The target was an EfeO-type cupredoxin-like domain-containing protein from Sphingomonas.

Target sequence: MGALLSAGFVSPAAAATRTVVIDQMKYAPVPPLKVGDVVTFVNKDLFRHTVTASNNSFNLDLMPGATGRLHINSAGHAAFYCKYHPGMRGTMDAK

Starting antibody Fv, numbered sequentially along each chain: VH: EVQLVESGGGLVQPGGSLRLSCAASGFTLRFEIMHWVRQAPGKGLEWVASINVVAGSTYYADSVKGRFTISADTSKNTAYLQMNSLRAEDTAVYYCARNIISPKMDLAFGYWGQGTLVTVSS VL: DIQMTQSPSSLSASVGDRVTITCRASQSISNWLAWYQQKPGKAPKLLIYSASTLQSGVPSRFSGSRSGTDFTLTISSLQPEDFATYYCQQQFGAPFTFGEGTKVEIK

In silico complex, binder last:
């Protein structure tokens, strides 16, 4: 186990911030993500919305005008929805 | 003591334009969701338009899309309804309203102005 | 668009009566419904939001309930100041449609 392997591993400057707008009862499409990215959800809608993972691994609860951040820590696919508007759904994919 | 005061109503010919103002006091307009609702004489309430002031997102009733524009000027703490291509059926009292302040922040029109009358007649 | 069918269009009642007004949504709107009171020449006043939550300052004789797409406003004991027109409004999505109104008149 090399003493400096963690230093090269933690290069957060490569992380990108992706903005996902919530408006008109919809999530904007989430662009392809990479581990280390941050997804910022911006609720521009008139309604309170959540970004709730179908498997309950995350939940952002956003008042109108609020923002929330989701850090991408692992590769995979996630489905999410709004608790208040169950037909309102989105997906994200990270590699 | 939230107050909303509408102004700018009056008599206008069909095809004309008016701009309604909704002067707000007792709160900062910037962080609010504002609405316009109208009521034709002897008729019920009809939602017209809404704006999320900080985000700039707007919604319109189909009956006014393309003719009416909701806006806000946060430096004047005032919301507006620009009404173009007016028709006889636009004759109504126009109310501005603000969402309630509650933990749920639902779309409930908790604060209303006194209304301003728009009459569209030749 | 979500239609809100409000009934009755008018009713006559005496002080002290229990009054019930209904709205039916043309589709599911969850509990996103408000009730308003309007007196002649005045702006509407919010009574109830989220189907059953009483707005601050509104007397406890007013209540709201939901069963599926049917919503009810109840005045448990009508008072002289309650003679007005009542409107429901769905808040699920734009256009934010109102019911047609119910005029409550004194006998």
């Amino acid at each position: 186990m090399g003493a400096l392997l963690s230093a090269g591993f933690v290069s957060p400057a490569a992380a990108a911030t992706r903005t996902v707008v919530i408006d008109q009862m919809k999530y904007a499409p989430v662009p392809p993500l990479k581990v280390g990215d941050v997804v910022t959800f911006v609720n521009k809608d008139l309604f309170r919305h959540t970004v709730t993972a179908s498997n309950n691994s995350f939940n952002l609860d956003l008042m109108p005008g609020a923002t929330g951040r989701l850090h991408i820590n692992s590769a995979g696919h996630a489905a999410f929805y709004c608790k208040y508007h169950p037909g309102m759904r989105g997906t994200m994919d990270a590699k | 003591e939230v107050q909303l005061v509408e102004s700018g109503g009056g008599l206008v010919q069909p095809g004309g334009s008016l701009r309604l103002s909704c002067a707000a006091s007792g709160f900062t307009l910037r962080f609010e969701i504002m609405h316009w609702v109208r009521q034709a004489p002897g008729k019920g309430l009809e939602w017209v338009a809404s704006i999320n002031v900080v985000a700039g997102s707007t919604y319109y009733a189909d009956s006014v899309k393309g003719r009416f524009t909701i806006s806000a000027d946060t430096s004047k703490n005032t919301a507006y309804l620009q009404m173009n291509s007016l028709r006889a059926e636009d004759t109504a009292v126009y109310y501005c309203a603000r969402n309630i302040i509650s933990p749920k922040m639902d779309l409930a029109f908790g604060y209303w102005g006194q209304g301003t009358l728009v009459t569209v007649s030749s | 668009d979500i239609q809100m069918t409000q009934s009755p269009s008018s009713l006559s009642a005496s002080v002290g009566d229990r009054v019930t007004i209904t709205c039916r949504a043309s589709q599911s709107i969850s509990n996103w419904l408000a009730w308003y009171q309007q007196k002649p020449g005045k702006a509407p006043k919010l009574l109830i939001y989220s189907a059953s939550t009483l707005q601050s300052g509104v007397p406890s004789r007013f209540s709201g309930s939901r069963s599926g797409t049917d919503f009810t406003l109840t005045i448990s004991s009508l008072q002289p100041e309650d003679f007005a027109t009542y409107y429901c409004q769905q808040q699920f999505g734009a256009p934010f449609t109102f019911g047609e109104g119910t005029k409550v008149e004194i006998k």

No binding was measured, and every structure and outcome here is a computed prediction.

When heavy-chain K104R was introduced, the predicted complex was about as tight as that of the parent, the starting Fv. The CDR-H3 lysine had only grazed target R48 and M63. Arginine rested against target Y84 instead, while light-chain W32 lost its contact with that same tyrosine. One contact may simply have replaced another, and the parent was kept.

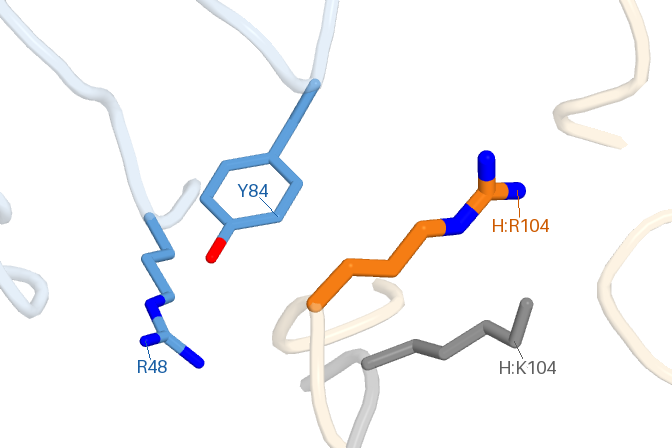
Heavy-chain K104R with the old binder laid onto the new pose, showing the old side chain in gray, the new one in orange, and target R48 and Y84 in blue. The close-ups each come from a single predicted structure, whose polar contacts are dashed; the description keeps to bonds found in a majority of the models.

The light-chain F96W candidate seemed, in the prediction, to bind less strongly than the parent. Phenylalanine had lain against target L46 and F47, a pair of hydrophobic loop residues, whereas tryptophan could not be placed reliably. Its larger double ring may have needed more room than this patch offered. The swap was dropped.

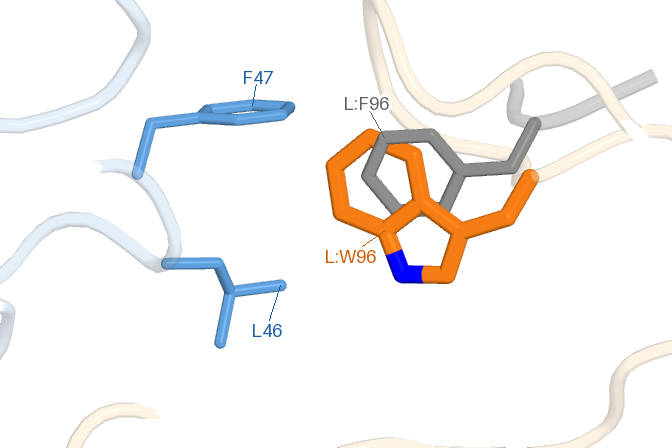
Light-chain F96W beside target L46 and F47.

The short version for heavy-chain S57K was worse predicted binding. In CDR-H2, the serine had formed hydrogen bonds to target D23 and to the backbone of target K44. Lysine can in principle pair with an aspartate, but no dependable arrangement emerged for it. A long, charged side chain probably could not reproduce the close bonds of a small hydroxyl group, and serine stayed.

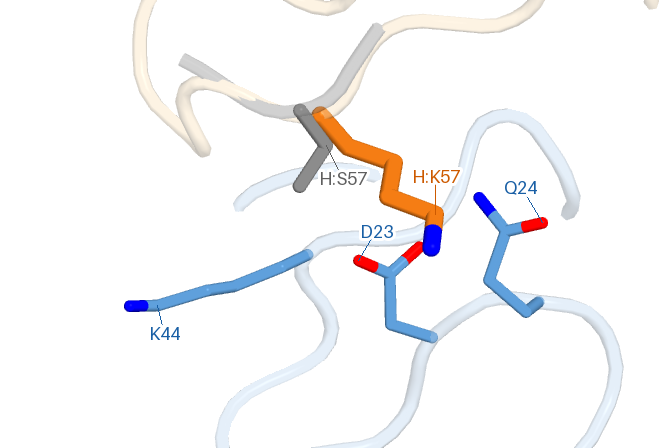
Heavy-chain S57K laid onto the parent's pose, with target D23, Q24 and K44.

Predicted affinity rose above the parent's following heavy-chain N52L. The CDR-H2 asparagine had made a hydrogen bond to the backbone of target D45. Leucine gave that up and settled against target L46 and P64. Covering these nonpolar side chains was plausibly worth more than a hydrogen bond that asparagine could also make with water. This candidate became the parent.

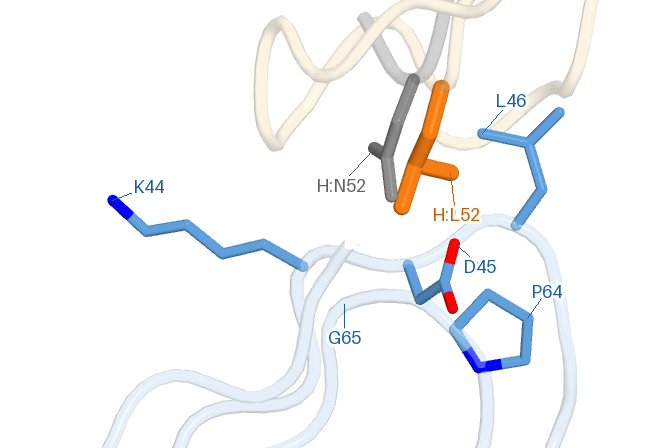
Heavy-chain N52L among target K44, D45, L46, P64 and G65.

With heavy-chain P103E in place, the modelled complex was about as tight as before. The backbone of this CDR-H3 proline had been hydrogen-bonded to target R48. Glutamate found no lasting partner on the target, despite a charge complementary to that arginine, and heavy-chain M105 lost touch with target P64. These losses apparently cost little, but the swap brought no gain and was not kept.

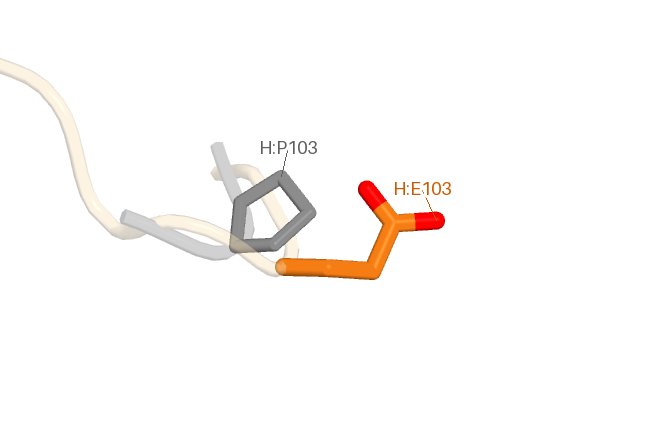
Heavy-chain P103E, with no target residue near enough to be drawn.

It appeared from the prediction that the heavy-chain Y59Q candidate bound far less strongly than the parent. This CDR-H2 tyrosine had hydrogen-bonded to target D45 and the backbone of target Q24, while lying against target Q24, D45 and L46. The glutamine version had no trustworthy placement. Glutamine can form hydrogen bonds too, so the loss suggested that the shape and reach of tyrosine mattered as well as its polarity. The parent stood.

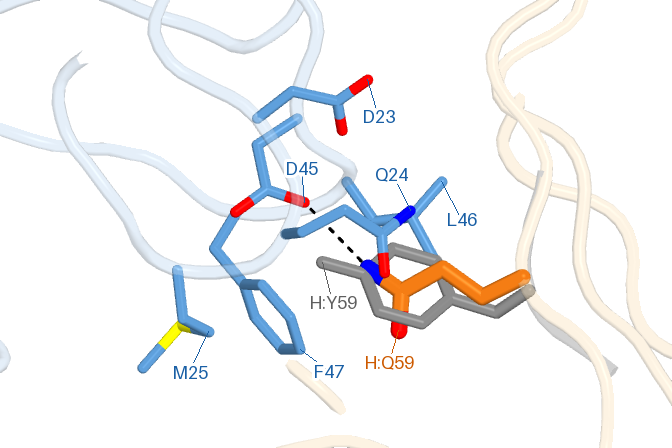
Heavy-chain Y59Q with target D23, Q24, M25, D45, L46 and F47.

For heavy-chain S57E, the computed verdict was much worse binding. The serine's hydrogen bonds to target D23 and the target K44 backbone gave way to an uncertain geometry. Glutamate would have brought a negative charge close to target D23, which might explain why it fared so badly. Since lysine had also lost ground, side-chain length looked like a problem with either charge. The swap was discarded.

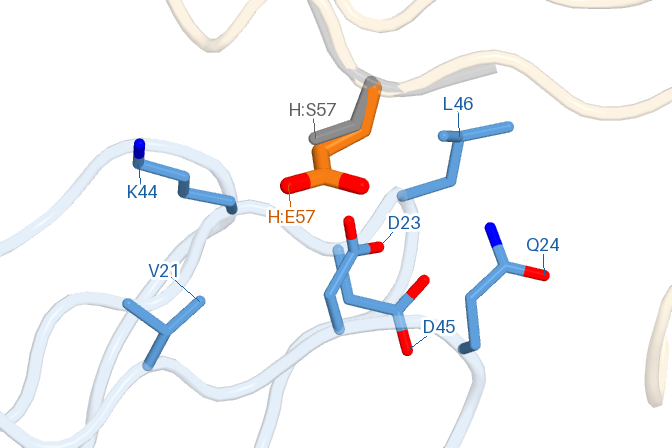
Heavy-chain S57E laid onto the parent's pose, with target V21, D23, Q24, K44, D45 and L46.

Following heavy-chain T58I, predicted affinity held at about the parent's level. This CDR-H2 position bonded to target Q24 through its backbone, and isoleucine preserved that hydrogen bond, which probably explained the tolerance for a different side chain. Neighbouring heavy-chain S57 lost its bond to the target K44 backbone without an evident net penalty. Threonine was retained.

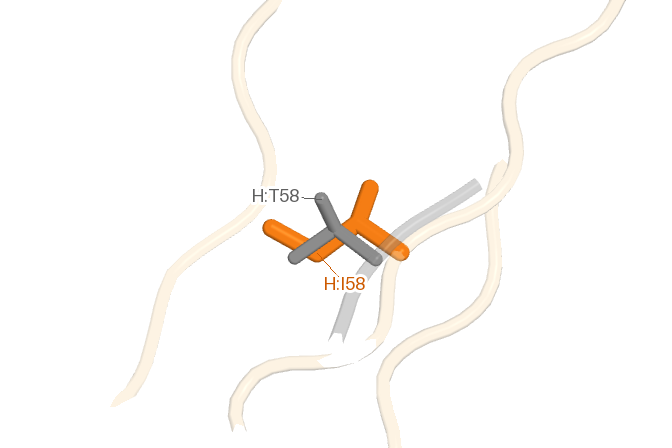
Heavy-chain T58I, with no target residue within drawing range.

When heavy-chain Y59N was introduced, the predicted complex was far weaker. Tyrosine had bridged the target loops carrying Q24 and D45, whereas asparagine could not be positioned with any certainty. It was probably too short to span them, and it had no ring to lay against target L46. As with glutamine, an amide did not substitute for tyrosine, and the parent was unchanged.

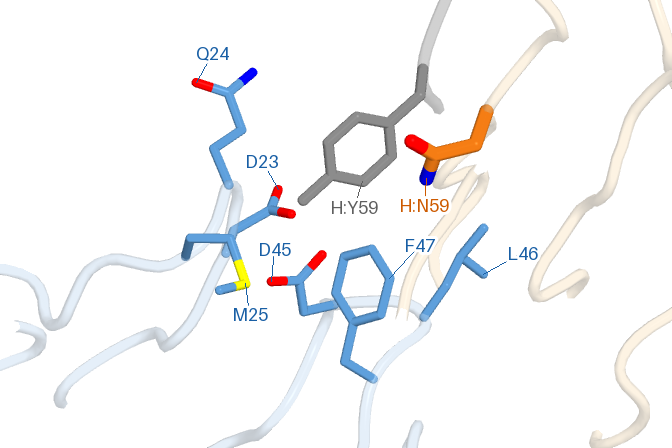
Heavy-chain Y59N with target D23, Q24, M25, D45, L46 and F47.

As modelled, the light-chain F96Y candidate seemed to bind much less strongly than the parent. Phenylalanine had been touching target F47, and the tyrosine model was too uncertain to assign contacts. The only chemical difference was a hydroxyl, which may have added both length and an unsatisfied polar group beside a hydrophobic patch. The swap was set aside.

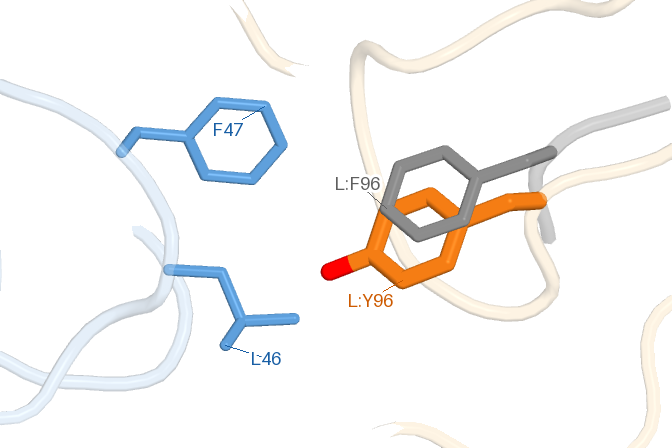
Light-chain F96Y beside target L46 and F47.

In short, heavy-chain I33Y gave far worse predicted binding. The CDR-H1 isoleucine had leaned on target L46, a residue also contacted by heavy-chain L52. No reliable binding geometry was found with tyrosine. Crowding by the long, polar-tipped ring was a reasonable guess, although this single swap could not separate size from polarity. Isoleucine stayed.

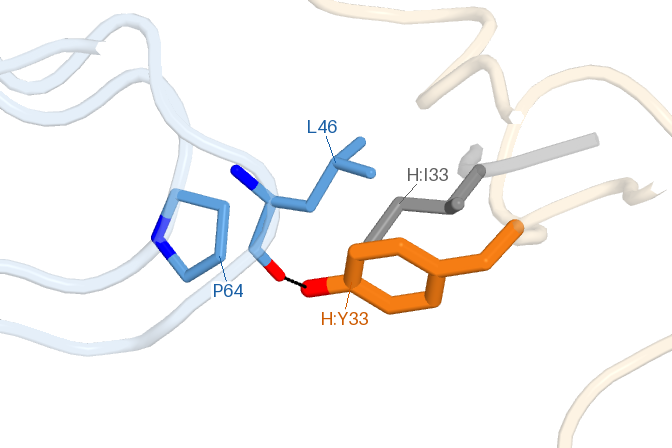
Heavy-chain I33Y near target L46 and P64.

Relative to the parent, computed affinity increased after light-chain F96L. Leucine kept the contact that phenylalanine had made with target F47, and the backbone of light-chain F92 gained a hydrogen bond to target H85. A smaller side chain that was still nonpolar may have let this light-chain loop settle more favorably, a reading consistent with the losses from tryptophan and tyrosine. The candidate became the parent, now carrying heavy-chain N52L + light-chain F96L.

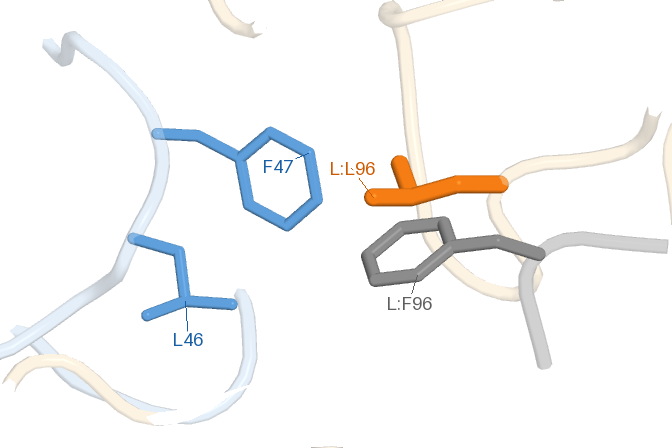
Light-chain F96L beside target L46 and F47.

Once heavy-chain Y59W was introduced, the modelled complex was weaker. In this parent, tyrosine had hydrogen-bonded to target D45 and the backbones of target Q24 and M25, and had nestled against target Q24, D45, L46 and F47. Tryptophan kept only the packing with target D45 and L46.

The changes spread further: heavy-chain S57 lost its bond to target D23, heavy-chain T58 lost its backbone bond to target Q24, and light-chain W32 came away from target H85. A new contact between light-chain L96 and target L46 evidently did not compensate. The bulkier ring seemed to disturb the surrounding hydrogen bonds, and tyrosine was kept.

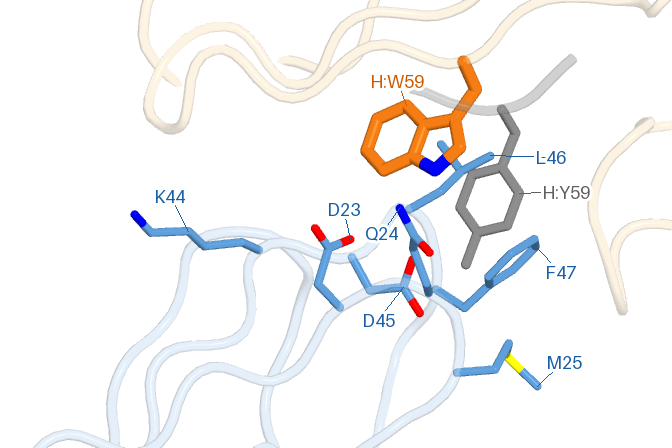
Heavy-chain Y59W with target D23, Q24, M25, K44, D45, L46 and F47.

The light-chain F92E candidate appeared, by prediction, to bind less strongly than the parent. Like phenylalanine, glutamate lay against target H85 and bonded to it through the backbone, but light-chain W32 lost its contact with that histidine. The contacts alone did not clearly explain the decline. A carboxylate may have been a poorer cover for the histidine than an aromatic ring, being costly to remove from water. The swap was not carried forward.

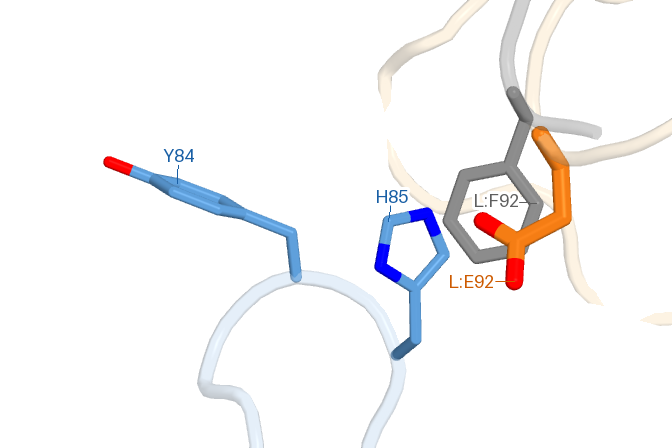
Light-chain F92E beside target Y84 and H85.

Predicted affinity increased when heavy-chain K104R was made again, this time on the parent carrying both new leucines. Lysine had brushed target R48 and M63, arginine made only a glancing contact with target R48, and light-chain W32 lost its packing on target H85. These contacts did not account for the gain. The same swap had been neutral in the starting Fv, so its effect may have depended on the rest of the interface. This candidate became the parent.

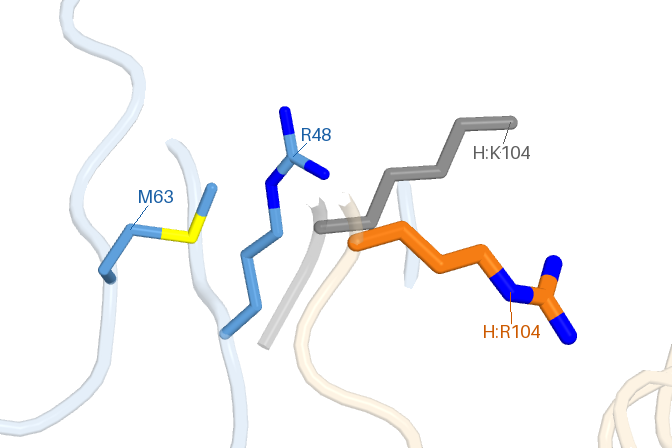
Heavy-chain K104R near target R48 and M63.

The best design overall carried heavy-chain N52L + heavy-chain K104R + light-chain F96L. It was predicted to bind far better than the starting Fv, with moderate confidence in its modelled interface.

Final sequence: VH: EVQLVESGGGLVQPGGSLRLSCAASGFTLRFEIMHWVRQAPGKGLEWVASILVVAGSTYYADSVKGRFTISADTSKNTAYLQMNSLRAEDTAVYYCARNIISPRMDLAFGYWGQGTLVTVSS VL: DIQMTQSPSSLSASVGDRVTITCRASQSISNWLAWYQQKPGKAPKLLIYSASTLQSGVPSRFSGSRSGTDFTLTISSLQPEDFATYYCQQQFGAPLTFGEGTKVEIK

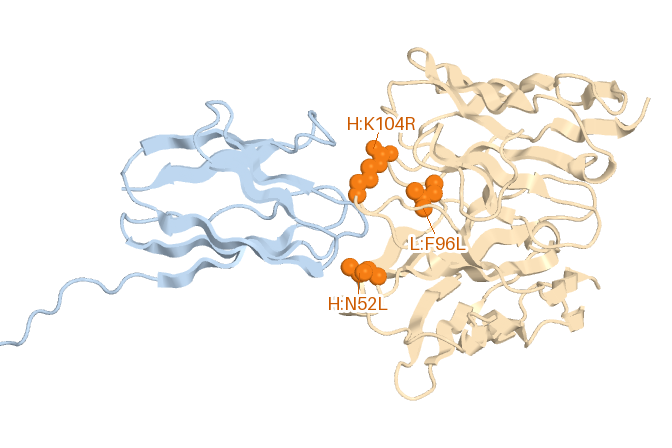
The whole final complex, with the target in pale blue, the binder in pale orange, and the side chains that differ from the start as orange spheres.

Taken together, the predictions favored a binder that covered target L46, F47 and P64 with medium-sized nonpolar side chains. Heavy-chain I33 and L52 met target L46 and P64, light-chain L96 and heavy-chain L107 met target F47, and heavy-chain M105 lay against target M63 and P64. Beside this patch, they favored tyrosine at heavy-chain 59, combining packing with hydrogen bonds to target Q24, M25 and D45, and a small serine at heavy-chain 57 for target D23 and K44. Aromatic light-chain W32 and F92 covered target Y84 and H85, though only the latter binder position was varied. Arginine at heavy-chain 104 was preferred once both leucines were present, for no clear structural reason.

The predictions disfavored an amide or tryptophan at heavy-chain 59, long charged residues at heavy-chain 57, tyrosine at heavy-chain 33, larger or more polar rings at light-chain 96, and glutamate at light-chain 92. The swaps tried at heavy-chain 58 and 103, where the binder had reached the target through its backbone, made little predicted difference.